# Side-chain swaps in a minibinder for a Thermofilum pendens acetyltransferase

The surface this binder covers combines helices, strands and loops, with aromatic, aliphatic and charged side chains. It belongs to ribosomal-protein-alanine N-acetyltransferase from Thermofilum pendens. The 86-residue minibinder meets it through an extended N-terminal loop and its first helix.

Target sequence: MCSGALVLVKLRNFEPKDLLELMRIELSSFPTDTFDEHIFFQLYESCRDLFLVAEAEGKIVGYSVTCIEWEGDTLMGHVHSIAVDPALRRRGVGRALMEETFRRLRSLGVSEVKLEVSVNNEAGLRFWQSLGFEPVGIKKEYYADGSDALVMRMKL

Starting binder: MSSSSSSSVRSPKGYDLYDPDNPLKFEMGRALYRFLVLRVKARKLIKAGLANSESFKEAIRRMRALKREMRVLEKEYEKVMKEKNK

A model of the two together, with the target as the first chain:
């Protein structure tokens, strides 16, 4: 147990009134690929209780959004975005967001979850592997900068 | 001490909201999510012995409506994707 390495956060559903505060994290995390207000509202409408925010001391310090889709005959969770305030990274916020997401996906009968991560994002790869994701493929030149994506999956 | 990208992930192809076919994909996803929520509610009502309740009957009616909606949206989506892939 690393009590000094973890921060206590409260997880809750995203609500439209959160948008302005969430945009601060979005801009710092994805400065060249920023989701705008329109995108976040559409994700809210499609993903509802799978769009989570993490709060610490009354401030939003991270978020994640996952949607559900069919992949063949499989109900598949698809992590579309996760971002954590840089000052609070490696303090358990990302793990907390994802573990609650997995719990909610299981409660909806979803059996598997997938995501894409840049092959150059070594810290992200370690994070996803620590949660039980395994690489299953590569999408060539997936990102705007020309980098490949590693496709990762985990059974729930 | 890590780069700004350590735990961040973005799926640009999964949710390109400016693509003309994204509105249909959004509607399909929304209908699917709502259906699954109602399915959980219906199962809880059965377990509680409330399968004859108005709440259960309403959940079933809404689930059927959402299933029909998803079929219509799937056909529309397939048509749009065929036109784009020509």
């Amino acid at each position: 147990m690393c009590s000094g390495a973890l921060v206590l956060v409260k997880l809750r559903n995203f609500e439209p009134k959160d948008l302005l505060e969430l945009m601060r994290i979005e801009l710092s995390s994805f400065p060249t690929d920023t989701f705008d207000e329109h995108i976040f509202f559409q994700l809210y409408e499609s993903c509802r209780d799978l769009f989570l925010v993490a709060e610490a001391e009354g401030k939003i310090v991270g978020y994640s959004v996952t949607c559900i889709e069919w992949e063949g005959d499989t109900l598949m969770g698809h992590v579309h975005s996760i971002a954590v305030d840089p000052a609070l990274r490696r303090r358990g916020v990302g793990r907390a967001l994802m573990e609650e997401t997995f719990r909610r996906l299981r409660s909806l009968g979803v059996s598997e979850v997938k995501l894409e991560v840049s092959v150059n994002n070594e810290a992200g790869l370690r994070f996803w592997q620590s949660l039980g994701f395994e690489p299953v493929g590569i999408k060539k030149e997936y990102y705007a900068d020309g980098s490949d994506a590693l496709v990762m999956r985990m059974k729930l | 001490m890590s780069s700004s990208s350590s735990s961040s992930v973005r799926s640009p192809k999964g949710y390109d909201l400016y693509d003309p076919d994204n509105p249909l994909k959004f509607e399909m996803g929304r209908a699917l999510y709502r259906f699954l929520v109602l399915r959980v509610k219906a199962r809880k009502l059965i377990k509680a012995g409330l399968a004859n309740s108005e709440s259960f009957k309403e959940a079933i009616r809404r689930m059927r409506a959402l299933k029909r909606e998803m079929r219509v949206l799937e056909k529309e989506y397939e048509k749009v994707m065929k036109e784009k892939n020509k």

All structures and effects on binding described here come from computation, not experiment. Each variant is built on, and compared with, the parent, meaning the best design so far.

## Lys13Trp and Arg39Tyr

Q: Binder Lys13 rests against target Tyr142, while binder Arg39 grazes target Leu75, Leu108 and Gly109. What do Lys13Trp and Arg39Tyr do together?

A: The modelled interface deteriorates, so the parent stays. Trp13 lies against target Tyr142 and Ala144, but Tyr39 makes no lasting contact. Rigid rings may suit these sites less than flexible, charged chains, though neither swap is tested alone.

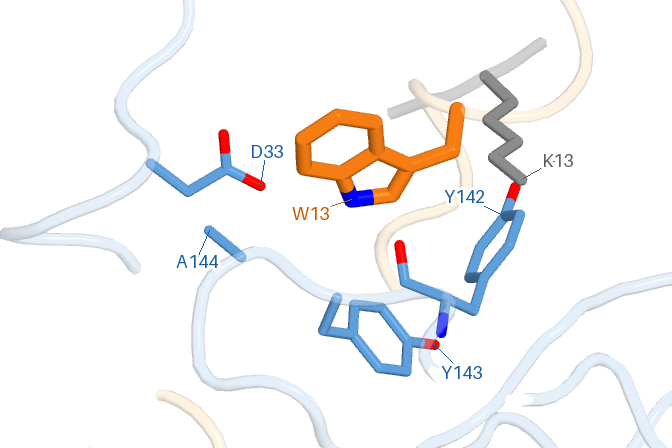
Lys13Trp near target Tyr142 and Ala144, with the old side chain gray, the new one orange and target residues blue. Only one of the repeated predictions is pictured each time, with dashes for its possible hydrogen bonds; the text counts only contacts that most of the models share.

## Arg10Ala and Leu32Val

Q: Binder Arg10 forms a salt bridge with target Glu26, contacts Phe30 and Phe35, and hydrogen-bonds to Tyr63, Ser81 and the Asp33 backbone. Binder Leu32 nestles among target Ile68, Glu69, Trp70 and Leu75. How do Arg10Ala and Leu32Val fare?

A: Predicted affinity falls, and both are dropped. The binder repositions, both new residues only skim the target, and binder Val9 leaves target Trp128. Shortening two well-connected side chains probably costs both polar bonds and packing.

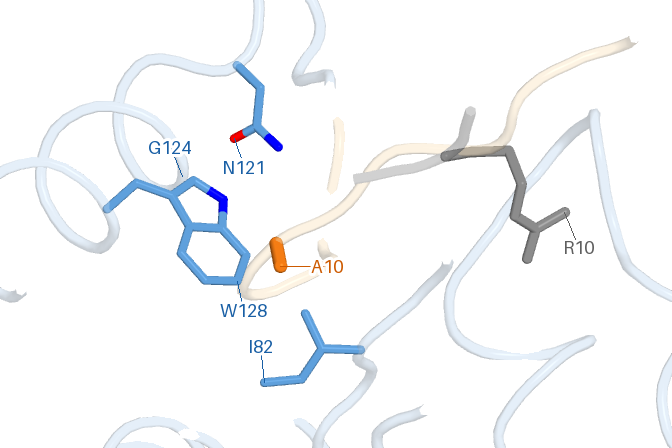
Arg10Ala near target Ile82, Asn121 and Gly124, with the old binder laid onto the new pose.

## Arg34Asp

Q: Binder Arg34, in the first helix, has no persistent target partner. What follows from Arg34Asp?

A: The swap is predicted to boost binding and enters the parent. Asp34 forms a salt bridge with target Arg48, so complementary charge is the likely reason. Binder Arg30 also moves from target Glu45 to Arg48, despite their like charges.

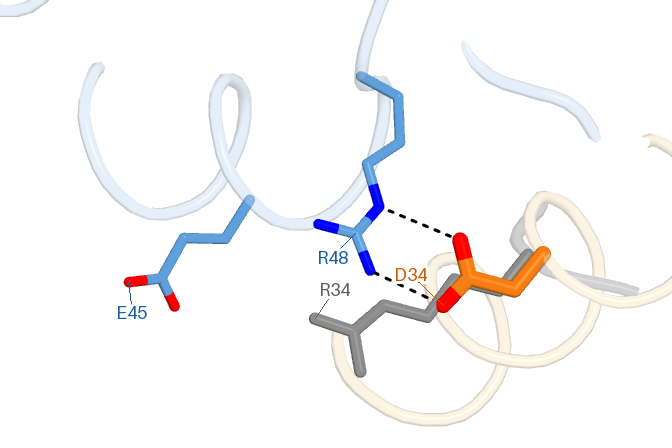
Arg34Asp with target Glu45 and Arg48.

## Phe26Tyr and Leu36His

Q: Binder Phe26 lies against target Gln42 and Ser46, with a backbone hydrogen bond to the latter. Binder Leu36 meets target Ile68, Leu75 and Leu108. What comes of Phe26Tyr with Leu36His?

A: The variant underperforms severely in silico and is discarded. The binder can no longer be placed reliably, so its contacts are unknown. Polar histidine may be a poor match for three aliphatic neighbours, or the tyrosine hydroxyl may not fit.

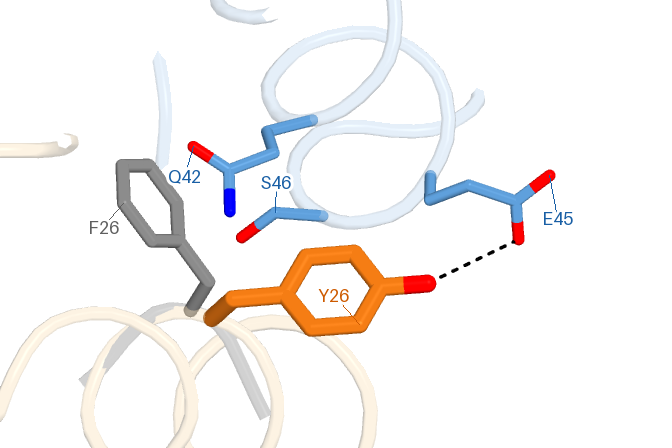
Phe26Tyr with target Gln42, Glu45 and Ser46.

## Tyr18Phe

Q: Binder loop residue Tyr18 holds no regular contact with the target. Does Tyr18Phe matter?

A: Predicted affinity is essentially unchanged, and Tyr18 stays. Phe18 reaches target Ile39, but this hydrophobic contact apparently adds little.

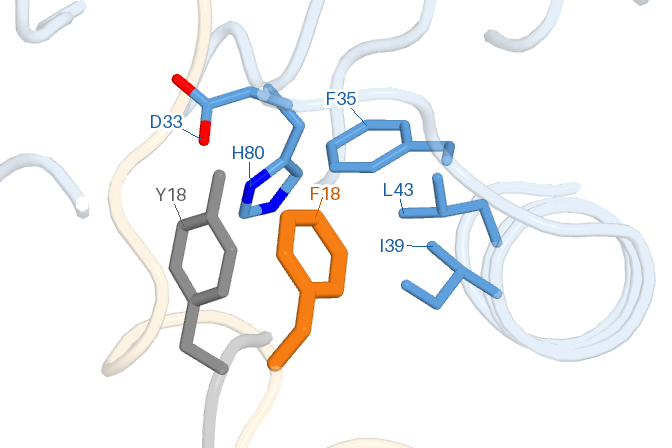
Tyr18Phe near target Phe35, Ile39 and Leu43.

## Arg30Tyr and Asp34Glu

Q: Binder Arg30 lies alongside target Arg48, which pairs with binder Asp34. What is the effect of Arg30Tyr and Asp34Glu?

A: They are predicted to diminish binding and are not kept. Tyr30 still touches target Arg48, but the binder shifts and Glu34 loses the salt bridge. That loss may outweigh hydrogen bonds regained elsewhere, suggesting that the acid's length matters.

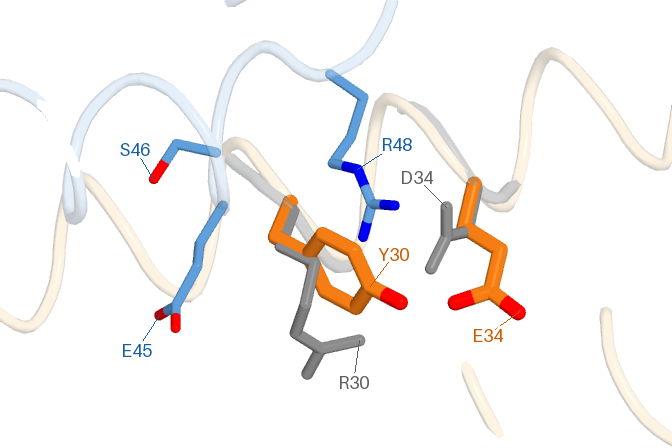
Arg30Tyr and Asp34Glu around target Arg48.

## Arg10His

Q: In the current parent, binder Arg10 shows only a contact with target Phe30. How does Arg10His compare?

A: The modelled interface holds about level, and Arg10 remains. His10 keeps that contact, while binder Phe26 gains one with target Leu43. In this arrangement, a ring seems able to replace arginine's flat end.

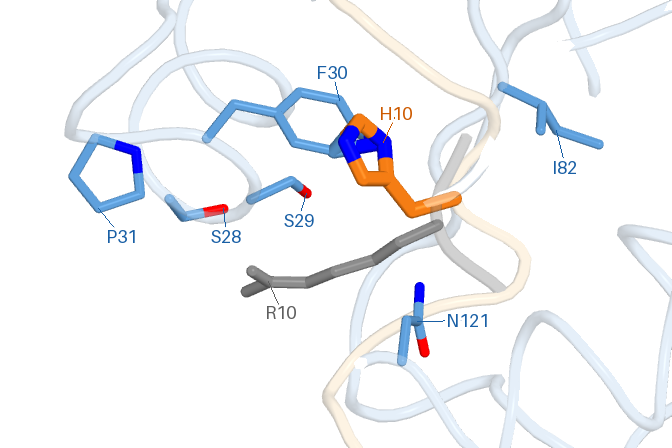
Arg10His near target Ser29, Phe30 and Pro31.

## Asp16Glu

Q: Binder Asp16 sits in the loop without engaging the target. What does Asp16Glu change?

A: Predicted binding hardly moves, so the parent stands. Glu16 keeps the charge and likewise finds no partner. A new contact between binder Ser11 and target Glu116 brings no evident benefit.

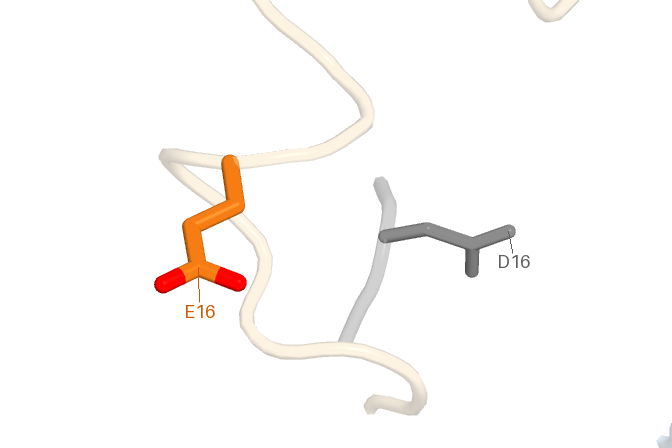
Asp16Glu, with the old binder laid onto the new pose and no target residue near enough to draw.

## Pro12Tyr and Arg30Asp

Q: Binder Pro12 touches target Glu116 and Tyr143, and binder Arg30 sits by the like-charged target Arg48. How do Pro12Tyr and Arg30Asp perform?

A: The pair underperforms in silico and is set aside. In a shifted pose, Tyr12 contacts target His78 and His80, bonding backbone to backbone with His80, and Asp30 forms a salt bridge with target Arg48. These favorable-looking contacts do not explain the result.

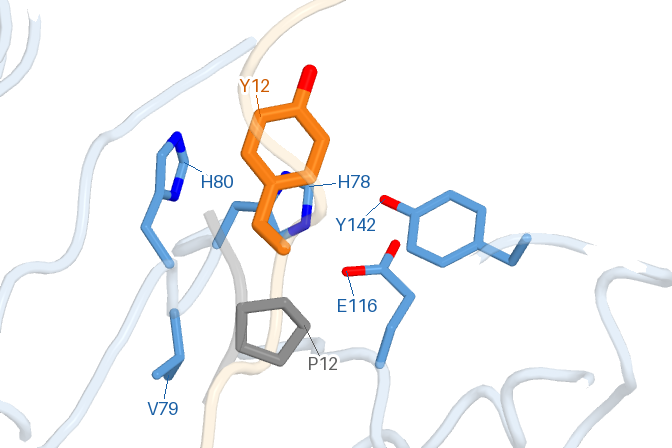
Pro12Tyr near target His78, His80 and Glu116, with the old binder laid onto the new pose.

## Pro12Lys and Pro23Gln

Q: Binder Pro12 still meets target Glu116 and Tyr143, while Pro23, in the binder's first helix, has no firm contact. What happens with Pro12Lys and Pro23Gln?

A: Predicted affinity rises, and both swaps join the parent. The binder resettles, with Lys12 against target His78 and His80 and Gln23 brushing target Gln42. Unlike proline, lysine can donate a backbone hydrogen bond, and it now has one with His80. Binder Arg10 also pairs with target Asp33. Yet both bonds appear with Tyr12 too, so the difference may lie in lysine itself, Gln23 or keeping Arg30.

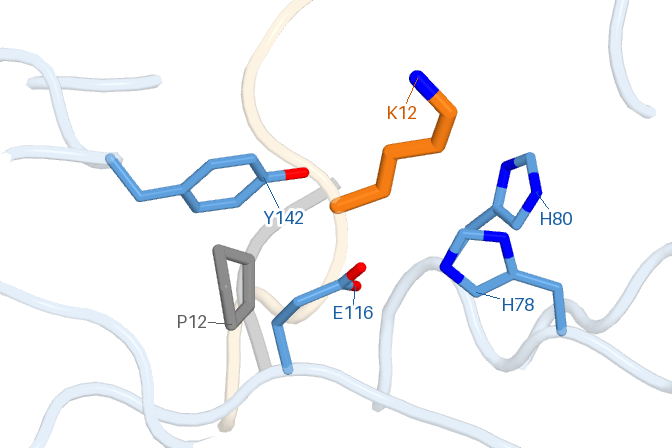
Pro12Lys near target His78, His80 and Glu116, with the old binder laid onto the new pose.

## Ser11Gly and Gly29Asn

Q: Binder Ser11 hydrogen-bonds to target Val79, His80, Glu116 and Tyr143, while binder Gly29 grazes target Ser46 and Ile68. Where do Ser11Gly and Gly29Asn lead?

A: The modelled interface improves, making this the new parent. The binder moves, and Gly11 gives up those bonds, only brushing target Tyr142 and Tyr143. Asn29 reaches target Cys67, and binder Phe26 gains contact with target Ser46. A fuller helix contact or a more flexible loop could be responsible.

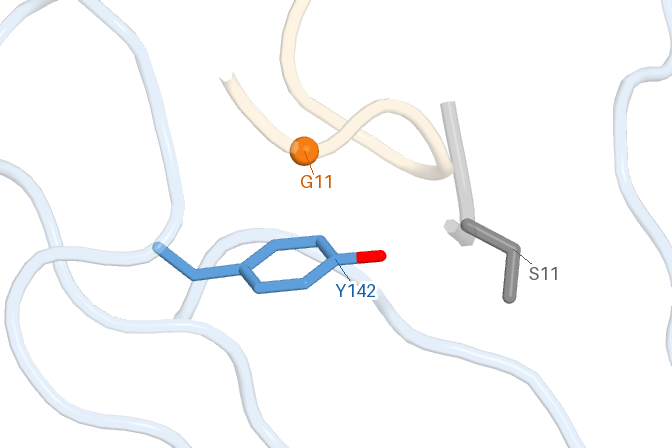
Ser11Gly beside target Tyr142, with the old binder laid onto the new pose.

## Val9Leu and Glu74Lys

Q: Neither binder Val9 nor Glu74, in the second helix, now engages the target. What results from Val9Leu and Glu74Lys?

A: The variant roughly ties in silico and is not adopted. Lys74 stays out of contact. In an altered pose, Leu9 meets target Phe35 and His80 while binder Tyr15 loses its hold on both and on Ile39, suggesting an even trade.

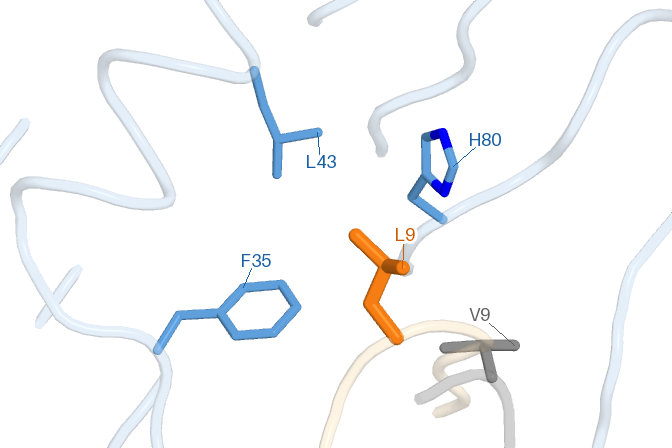
Val9Leu near target Phe35, Leu43 and His80, with the old binder laid onto the new pose.

## Ser7Gly and Phe26Thr

Q: Binder Ser7 touches target Tyr143, and binder Phe26 spans target Gln42, Leu43 and Ser46. What do Ser7Gly and Phe26Thr bring?

A: Predicted affinity drops, and the parent is retained. Gly7 loses contact, and Thr26 meets only target Glu45 and Ser46. Binder Tyr15 also loses target Phe35 and His80, and binder Leu17 leaves target Ile39. The phenyl ring may support this whole cluster, though Gly7 could contribute to the loss.

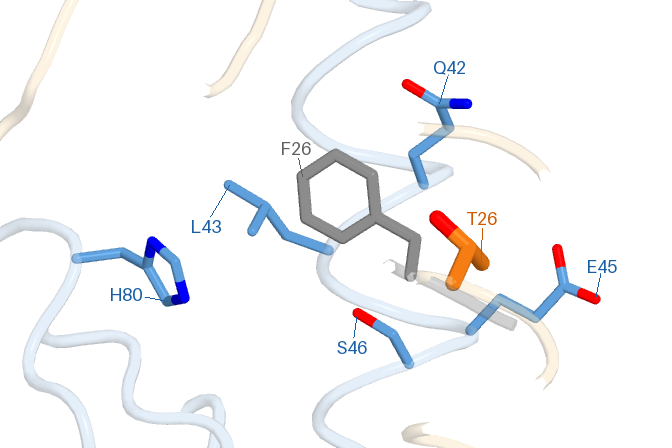
Phe26Thr with target Gln42, Leu43, Glu45 and Ser46.

## Ser4Asp and Val9Leu

Q: Binder Ser4 lightly touches target Asn121, and binder Val9 lacks a partner. How does Ser4Asp with Val9Leu turn out?

A: Predicted binding stays about the same, so neither is kept. The binder shifts, and Asp4 contacts target Val84 and hydrogen-bonds to the Arg90 backbone. Leu9 again reaches target Phe35 as binder Tyr15 loses it, so gains and losses seem to cancel.

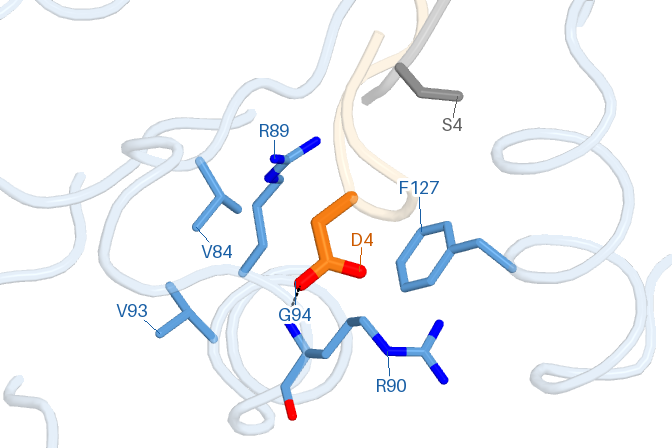
Ser4Asp near target Val84, Arg89 and Arg90, with the old binder laid onto the new pose.

## Ser5Tyr and Ser7Leu

Q: Binder Ser5 makes no consistent contact, and binder Ser7 rests on target Tyr143. What about Ser5Tyr and Ser7Leu?

A: The modelled interface is neither better nor worse, and the parent stands. With the binder repositioned, Tyr5 meets target Arg89, and Leu7 meets target Ile82 and Phe127. This stretch seems to have several comparable resting places.

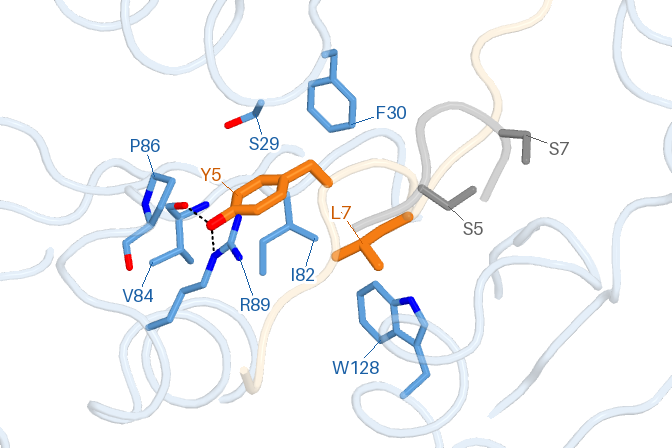
Ser5Tyr and Ser7Leu near target Ile82 and Arg89, with the old binder laid onto the new pose.

## The best design and what the target wants

The best design carries Ser11Gly, Pro12Lys, Pro23Gln, Gly29Asn and Arg34Asp. It far outperforms the starting binder in silico, and its interface is predicted with confidence.

Final binder: MSSSSSSSVRGKKGYDLYDPDNQLKFEMNRALYDFLVLRVKARKLIKAGLANSESFKEAIRRMRALKREMRVLEKEYEKVMKEKNK

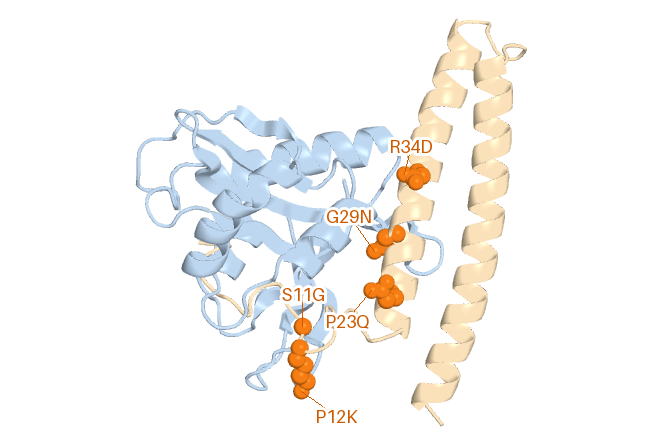
The final complex, with the target pale blue, the binder pale orange and side chains that differ from the start as orange spheres.

The predictions favor a largely hydrophobic face on the binder's first helix. Binder Leu32, Tyr33, Leu36 and Val40 cover target Ile68, Trp70, Leu75, Leu50 and Leu108, while binder Phe26 covers target Gln42, Leu43 and Ser46. Polar residues flank them: binder Asn29 meets target Cys67, and binder Lys25 pairs with target Glu69. A short acid at binder position 34, facing target Arg48, is the only gain isolated by a single swap.

In the binder's loop, Arg10 pairs with target Glu26, although histidine is tolerated in an earlier parent. Binder Lys12, following the flexible Gly11, ends up bonded to the backbone of target Glu141 and Tyr142. Binder Tyr15 and Leu17 together cover target Phe35 and Ile39.

On the evidence of paired swaps, the predictions argue against shrinking or adding polarity at binder positions 26, 32 and 36, replacing Arg30, or lengthening Asp34. Extra contacts near the binder's N-terminus bring no predicted gain.